# Reading a minibinder's interface with YbiA

The target is the swarming motility protein YbiA from Flavobacterium, or possibly one domain of it: MLKAAFSNYSVKLKGKTWKTSEHYFQAQKFENKNYQNLIANAASPMKAAELGRSRKEKIKQNWDNIKDNVMYEVLKAKFTQHQELKELLIQTKDAILVEHTENDSYWGDSGDGSGKNKLGKILMKIREEINEVNL

The starting design is a 74-residue minibinder: MTETEALRRARRISERVKELLREAGYSPEQIDSFLFVVDPDDDTVRFIFFPGDSGFDPDEFRRVFLEAKAEVQQ

Predicted structure:
């Protein structure tokens, strides 16, 4: 579970309020609107992630091409819509941010630093964009 | 900024935090990942704890983190 994606902060995107960024991210994997709504109504981000791993529904053919932007979009919204999160991110100044997990080599560091840390890189990019607005 | 020693230290601290939380009864899903922060100017390591799903005691987390950090930084 990705901590930045799973935190219990709602996010407003696509004309609705999503319980967490994980609900949004997992729902965007699918074209089927009923399945998107099932994910949106999940009781927890862990359940939303479980539904997002299902093979019963087809994922978008272009998902691998858009997933970075989907993650950026929802995290940008979350960190700008909640002042507490915005301040936490700004307080890190120019520090290196790392999603440390053994279970993810794309979004995280794979546990040993060999992973791509895409989540940490997206957060640092959002931090820079927030600071540019405040100039 | 170099990522070598400070990043390795942060990973060791994070792994020790996971061990201590597991012993305290947290589930694998609760302790799967952490976001850590490495200051490039003074090699300090901090964790950013984002309020997530229920089940974390923030005072217990703070104690566990300080214990892990002290063990690794000796």

The site centers on a target strand running from Ile96 to His100. The binder lays its own strand, Phe34 to Val38, alongside it and pairs through backbone hydrogen bonds. The binder's first helix reaches the target's His100, while its loops meet the target's N-terminus and the helical residues Phe79 and Leu85.

All structures and outcomes here are computed, not measured.

## 1. R46G+G52D

Does R46G+G52D reduce the binder's predicted hold on the target? No, the hold becomes firmer.

In the binder's loops, Arg46 only grazes the target, and glycine there makes no lasting contact. Asp52 replaces a marginal glycine contact, settling against the target's Ser7 and Asn8 and hydrogen-bonding to the Asn8 backbone. That bond plausibly helps, though this mutant cannot separate the two mutations. Both are carried forward in the running best.

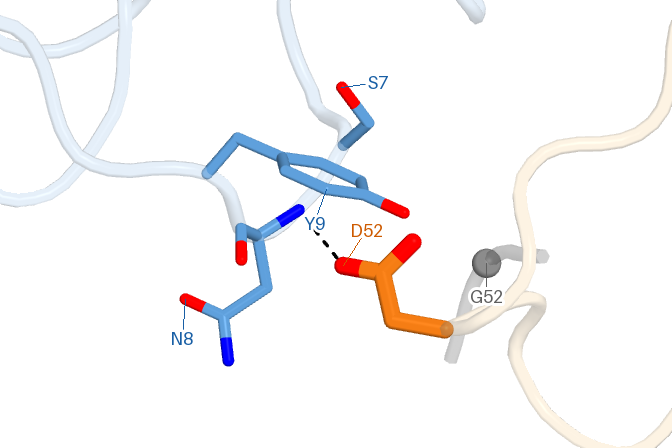
G52D near target Ser7, Asn8 and Tyr9, with the old binder overlaid on the new pose (old side chain gray, new orange, target residues blue). Only one of the repeated predictions is pictured each time, with dashes for its possible hydrogen bonds; some don't hold up in repeat predictions, and the text doesn't count them.

## 2. L7M

Hypothetically, would L7M make predicted binding worse or better? Much worse.

Leu7, in the binder's first helix, rests against the target's Ile96, and so does methionine. The binder's Glu3 loses its contact with Ile96, but that hardly explains so large a drop.

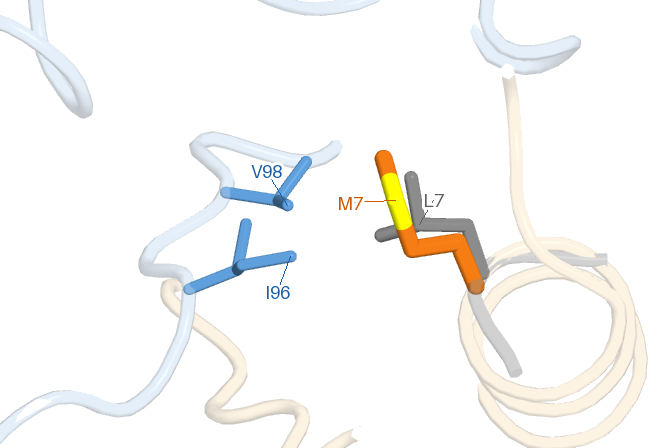
L7M beside target Ile96 and Val98.

## 3. K18R

Is the K18R mutant predicted to bind better, worse or the same as the running best? Far worse.

Lys18, on the same binder helix, only brushes the target's His100 and Thr101. Arginine keeps the positive charge, yet the complex can no longer be modelled reliably, so no contacts can tell us why.

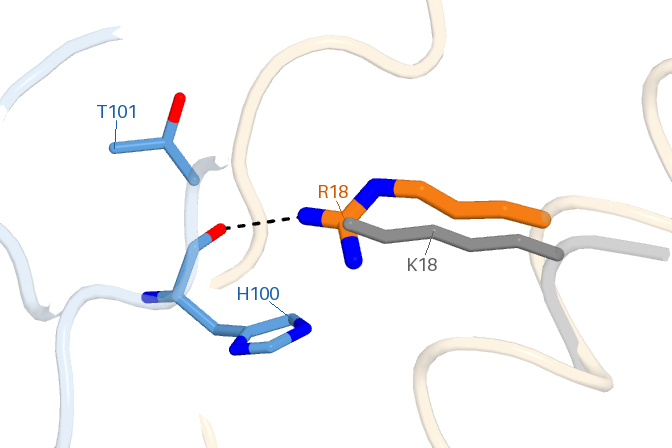
K18R near target His100 and Thr101.

## 4. S33N+F36Y

Does S33N+F36Y weaken the modelled grip? Yes, greatly.

In the binder's loop, Asn33 keeps serine's hydrogen bond to the target's Glu99 but loses the one to the Met1 backbone. On the binder's strand, Tyr36 meets the target's Val98 and His100 as phenylalanine does. The binder's Arg11 also leaves His100, and its Asp32 loses a backbone bond to Thr101. Crowding by either larger side chain could be responsible.

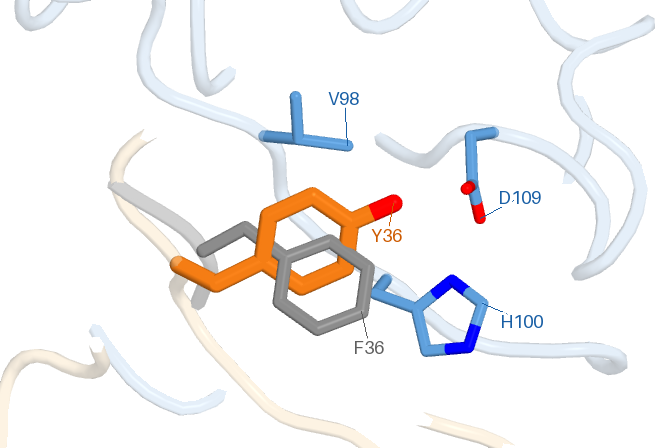
F36Y with target Val98, His100 and Asp109.

## 5. L35Y+F49M

Would L35Y+F49M leave expected binding worse or better? Considerably worse.

The binder's strand residue Leu35 nestles against the target's hydrophobic Val98 and Leu123, while its loop residue Phe49 skims Leu88. The mutant has no trustworthy placement on the target. A bulky tyrosine with a polar tip may not fit leucine's space, but F49M could share the blame.

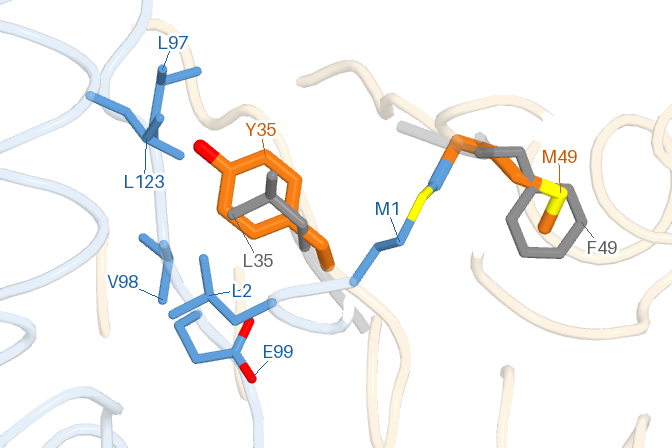
L35Y+F49M, with target Met1, Leu2, Leu97, Val98, Glu99 and Leu123.

## 6. D32A+D52S

How does D32A+D52S compare with the running best in predicted binding? It is worse.

Alanine at binder loop position 32 keeps the backbone bond to the target's Thr101 but gives up hydrogen bonds to Met1 and Asn103. The binder's Ser52 still bonds to the target's Asn8, without aspartate's snug fit against Ser7 and Asn8. Either loss might matter.

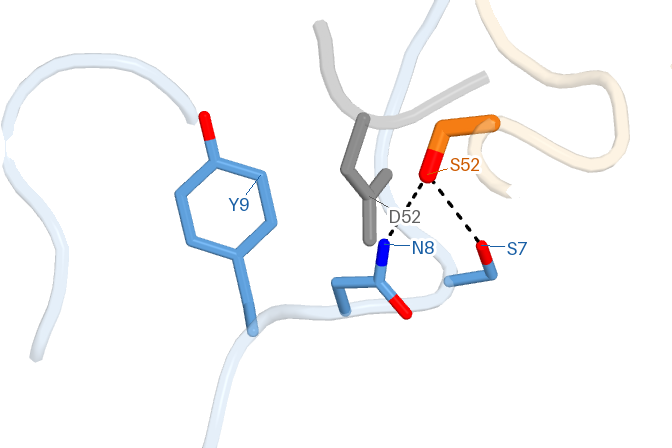
D52S beside target Ser7, Asn8 and Tyr9.

## 7. D52S

Does D52S alone loosen the predicted hold? Yes, it does.

The binder's Ser52 hydrogen-bonds to the target's Asn8 and Tyr9, but again lacks aspartate's close fit. The larger, charged side chain seems to suit this polar loop better, and its loss could account for the previous result too.

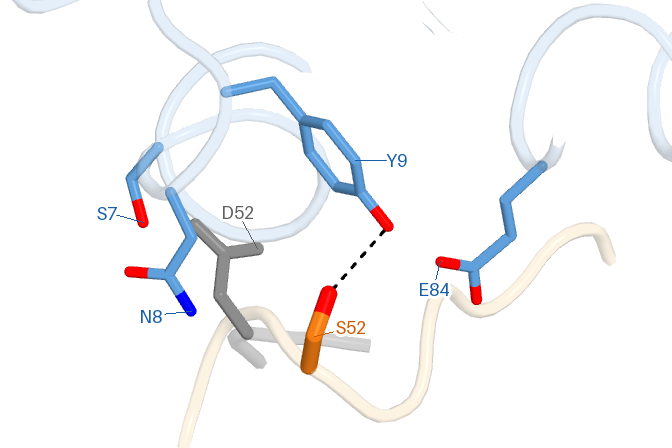
D52S with target Ser7, Asn8, Tyr9 and Glu84.

## 8. F34I

Suppose we make F34I: is computed binding worse or better? Much worse.

Phe34 begins the binder's strand and pairs with the target's His100 through the backbone. With isoleucine, the model finds no dependable arrangement. Any residue here could in principle supply that bond, so the ring may instead help shape the binder.

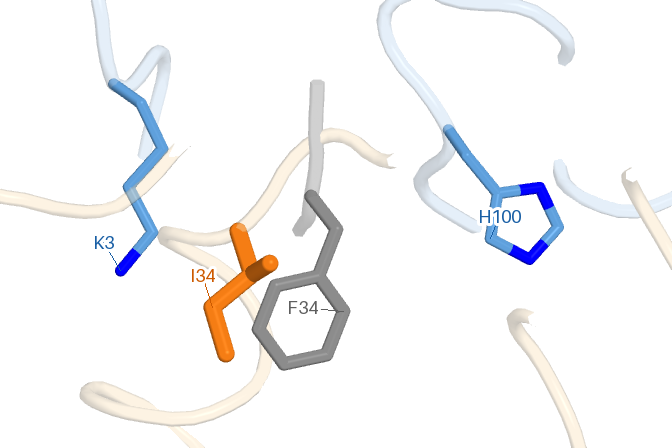
F34I overlaid on the earlier design's pose, with target Lys3 and His100.

## 9. K18I

Is K18I expected to bind better, worse or the same? Worse.

Isoleucine loses the binder lysine's faint contact with the target's His100 and Thr101, although the binder's Asp52 gains one with Tyr9. Since arginine also fares badly, charge alone seems insufficient. Lysine's slim, flexible shape may matter as well.

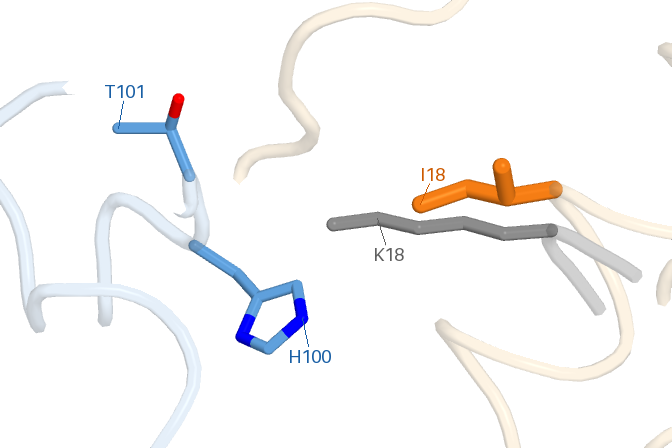
K18I near target His100 and Thr101.

## 10. F36M

Does F36M diminish the modelled hold? No, it strengthens it.

The binder's Met36 keeps the backbone pairing with the target's Val98 and still lies against Val98 and His100. Elsewhere, the binder's Phe49 gains contact with the target's Phe6. A flexible hydrophobic chain may settle here more easily than a rigid ring. F36M joins the running best.

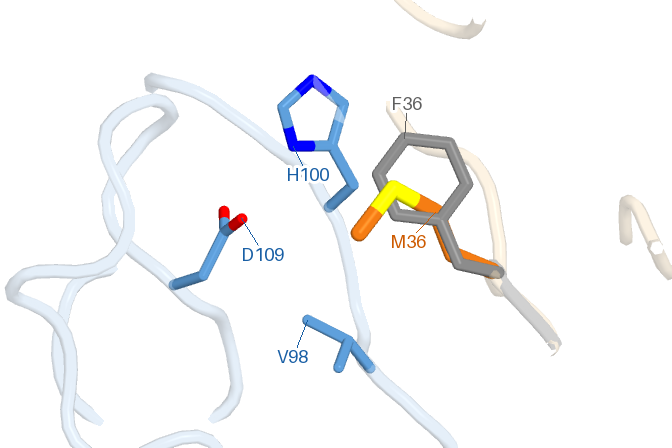
F36M with target Val98, His100 and Asp109.

## 11. L7F

Would L7F make predicted binding worse or better? Far worse.

The binder's Leu7 now only skims the target's Ile96 and Val98, whereas phenylalanine presses against both. The binder's Phe50 gains the target's Ala4, and its Arg11 loses Gly113. More contact need not help: with methionine also unfavorable, leucine's shape may be what seats this helix.

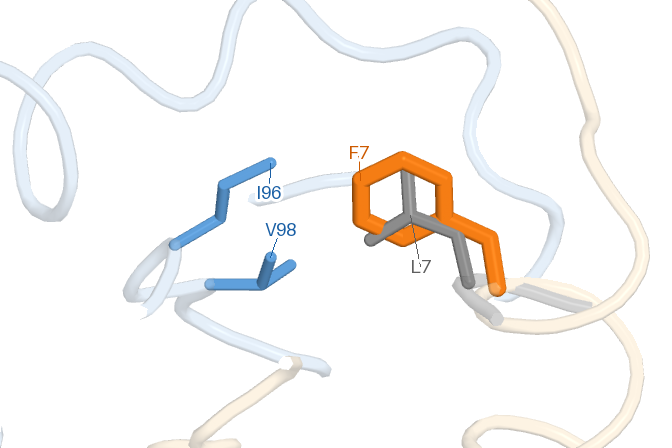
L7F beside target Ile96 and Val98.

## 12. F56W

Is F56W better, worse or the same as the running best in modelled binding? About the same.

The binder's loop residue Phe56 has no sustained contact with the target, and tryptophan merely grazes Lys3. The binder's Phe49 loses the target's Phe6 at no clear cost. The mutation is not kept.

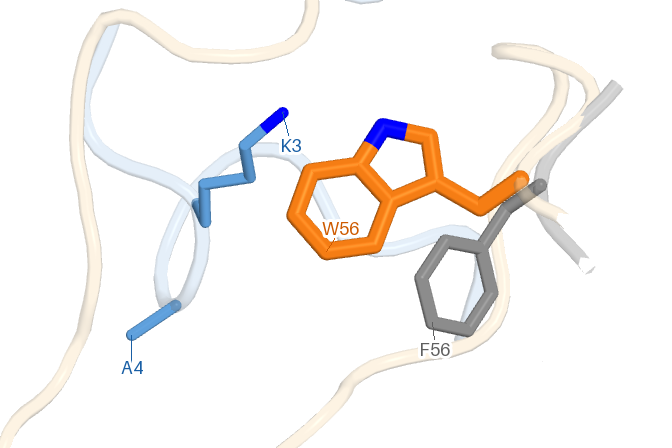
F56W near target Lys3 and Ala4.

## 13. L35Q+F65E

Does L35Q+F65E reduce the expected hold? Yes, sharply.

The binder's Gln35 trades leucine's hydrophobic contacts with the target's Leu97, Val98 and Leu123 for hydrogen bonds to Glu99, probably a poor exchange. Position 65, in the binder's second helix, stays clear of the target, but a charge there could unsettle the fold. We cannot apportion the loss.

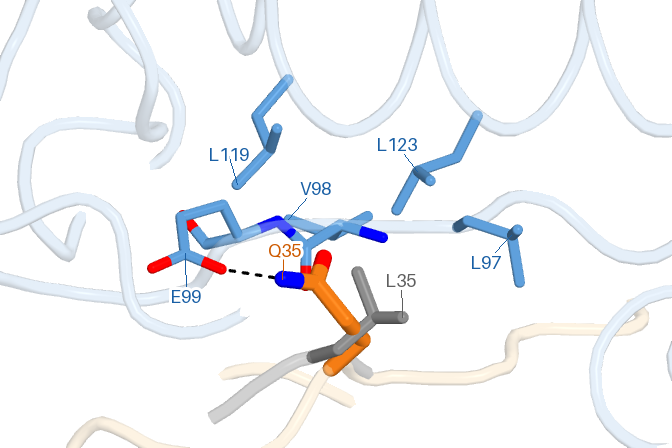
L35Q with target Leu97, Val98, Glu99, Leu119 and Leu123.

## 14. D32A

Would D32A on its own make computed binding worse or better? Neither, as it stays about the same.

The binder's Ala32 drops the hydrogen bond to the target's Asn103 and keeps the backbone bond to Thr101. The side chain appears dispensable in this design, which further implicates D52S in the sixth mutant. The running best retains Asp32.

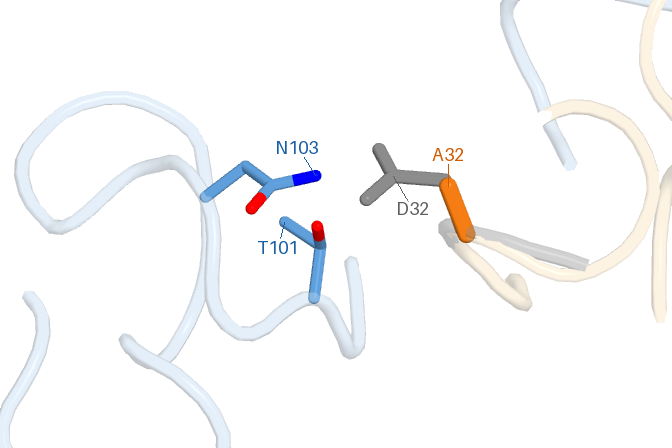
D32A with target Thr101 and Asn103.

## 15. D53F

Is D53F predicted to bind better, worse or the same? Better.

The binder's loop residue Asp53 hardly reaches the target's Ser7 and Asn8. Phenylalanine lies against Met1, Lys3, Phe6 and Ser7, likely burying nonpolar surface that aspartate cannot use.

The binder also shifts. Its Glu29 meets the target's Met1, and its Asp32 exchanges Asn103 for a bond to the Met1 backbone and a salt bridge with Lys3. Binder residues Leu35 and Phe49 lose Val98 and Phe6, respectively. D53F is carried forward.

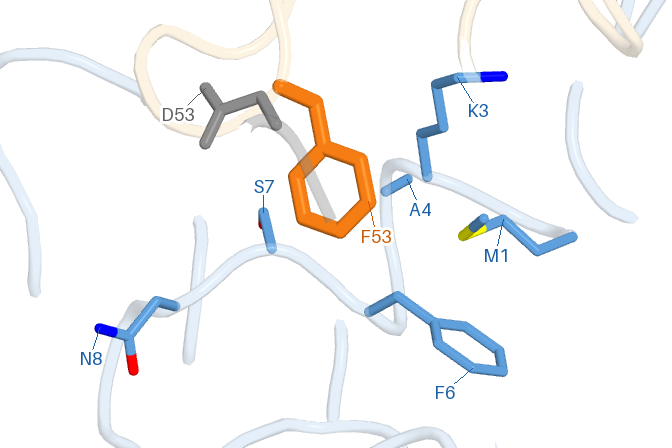
D53F with target Met1, Lys3, Ala4, Phe6, Ser7 and Asn8.

## 16. F34I

On this running best, does F34I weaken the predicted hold? Yes, though less drastically than before.

The binder's Ile34 preserves the backbone pairing with the target's His100, but the binder moves. Its Glu29 leaves the target's Met1 and Lys3, and its Asp32 returns from Met1 to Asn103. The ring may help position the preceding loop.

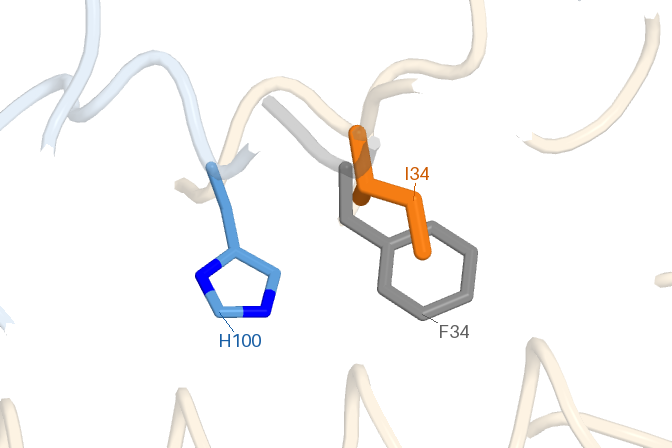
F34I beside target His100.

## 17. A6L+F50T

Would A6L+F50T make modelled binding worse or better? Worse.

Position 6, in the binder's first helix, makes no lasting target contact either way. The binder's loop residue Phe50, however, fits among the target's Lys3, Ala4, Ser7, Phe79 and Leu85, whereas threonine only brushes Ser7. The binder shifts, and its Glu29 and Asp32 release the target's Met1. Emptying that largely hydrophobic space is the likelier cause, though neither mutation is tested alone.

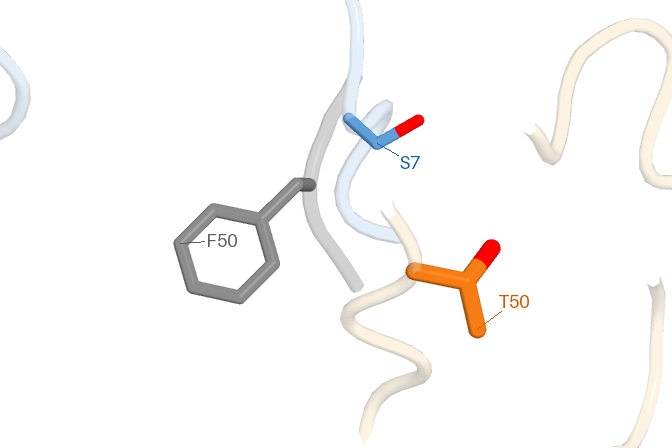
F50T near target Ser7, with the old binder overlaid on the new pose.

## 18. D32A+F34I

How does D32A+F34I compare with the running best in expected binding? It is worse.

Both binder positions keep their backbone bonds, to the target's Thr101 and His100, but Ala32 forfeits the Met1 bond and the Lys3 salt bridge. The binder shifts, and its Glu29 and Ser33 also lose Met1. F34I is unfavorable by itself, so we cannot assume that losing the salt bridge adds a cost.

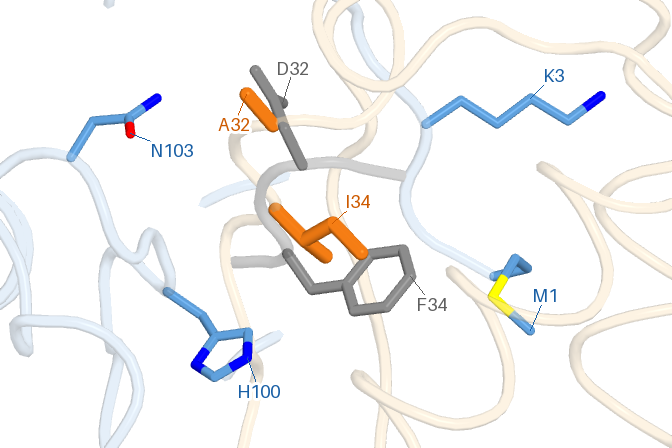
D32A+F34I with target Met1, Lys3, His100 and Asn103.

## What the target wants

The best design carries F36M+R46G+G52D+D53F and is predicted to bind far better than the start, with a confidently modelled interface: MTETEALRRARRISERVKELLREAGYSPEQIDSFLMVVDPDDDTVGFIFFPDFSGFDPDEFRRVFLEAKAEVQQ

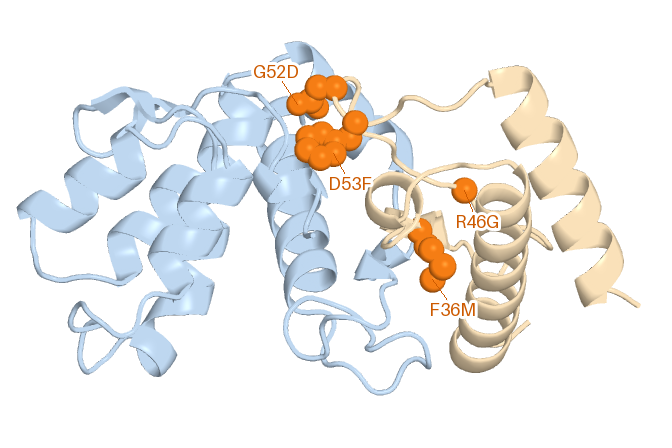
The final complex, with the target pale blue, the binder pale orange and side chains that differ from the start as orange spheres.

The predictions favor a binder strand whose positions 34, 36 and 38 pair with the target's His100, Val98 and Ile96. Along it, they prefer phenylalanine at 34 and flexible methionine at 36. Leucine at 35, facing the target's Leu123, is worth keeping, although its replacements are tested only alongside other mutations.

Near the target's N-terminus, they favor aspartate at binder position 52 for the polar Ser7 and Asn8, with phenylalanine at 53, and probably at 50, covering nonpolar surface. The binder's Glu29, Asp32 and Ser33 add polar contacts around Met1 and Lys3. In the binder's first helix, Arg11 and Glu15 meet the target's His100, and Lys18 finishes in a salt bridge with Glu102.

The predictions argue against replacing the binder's Leu7 or Lys18 even with similar residues, against isoleucine at 34 or serine at 52, and, less certainly, against polar side chains at 35 or a small one at 50.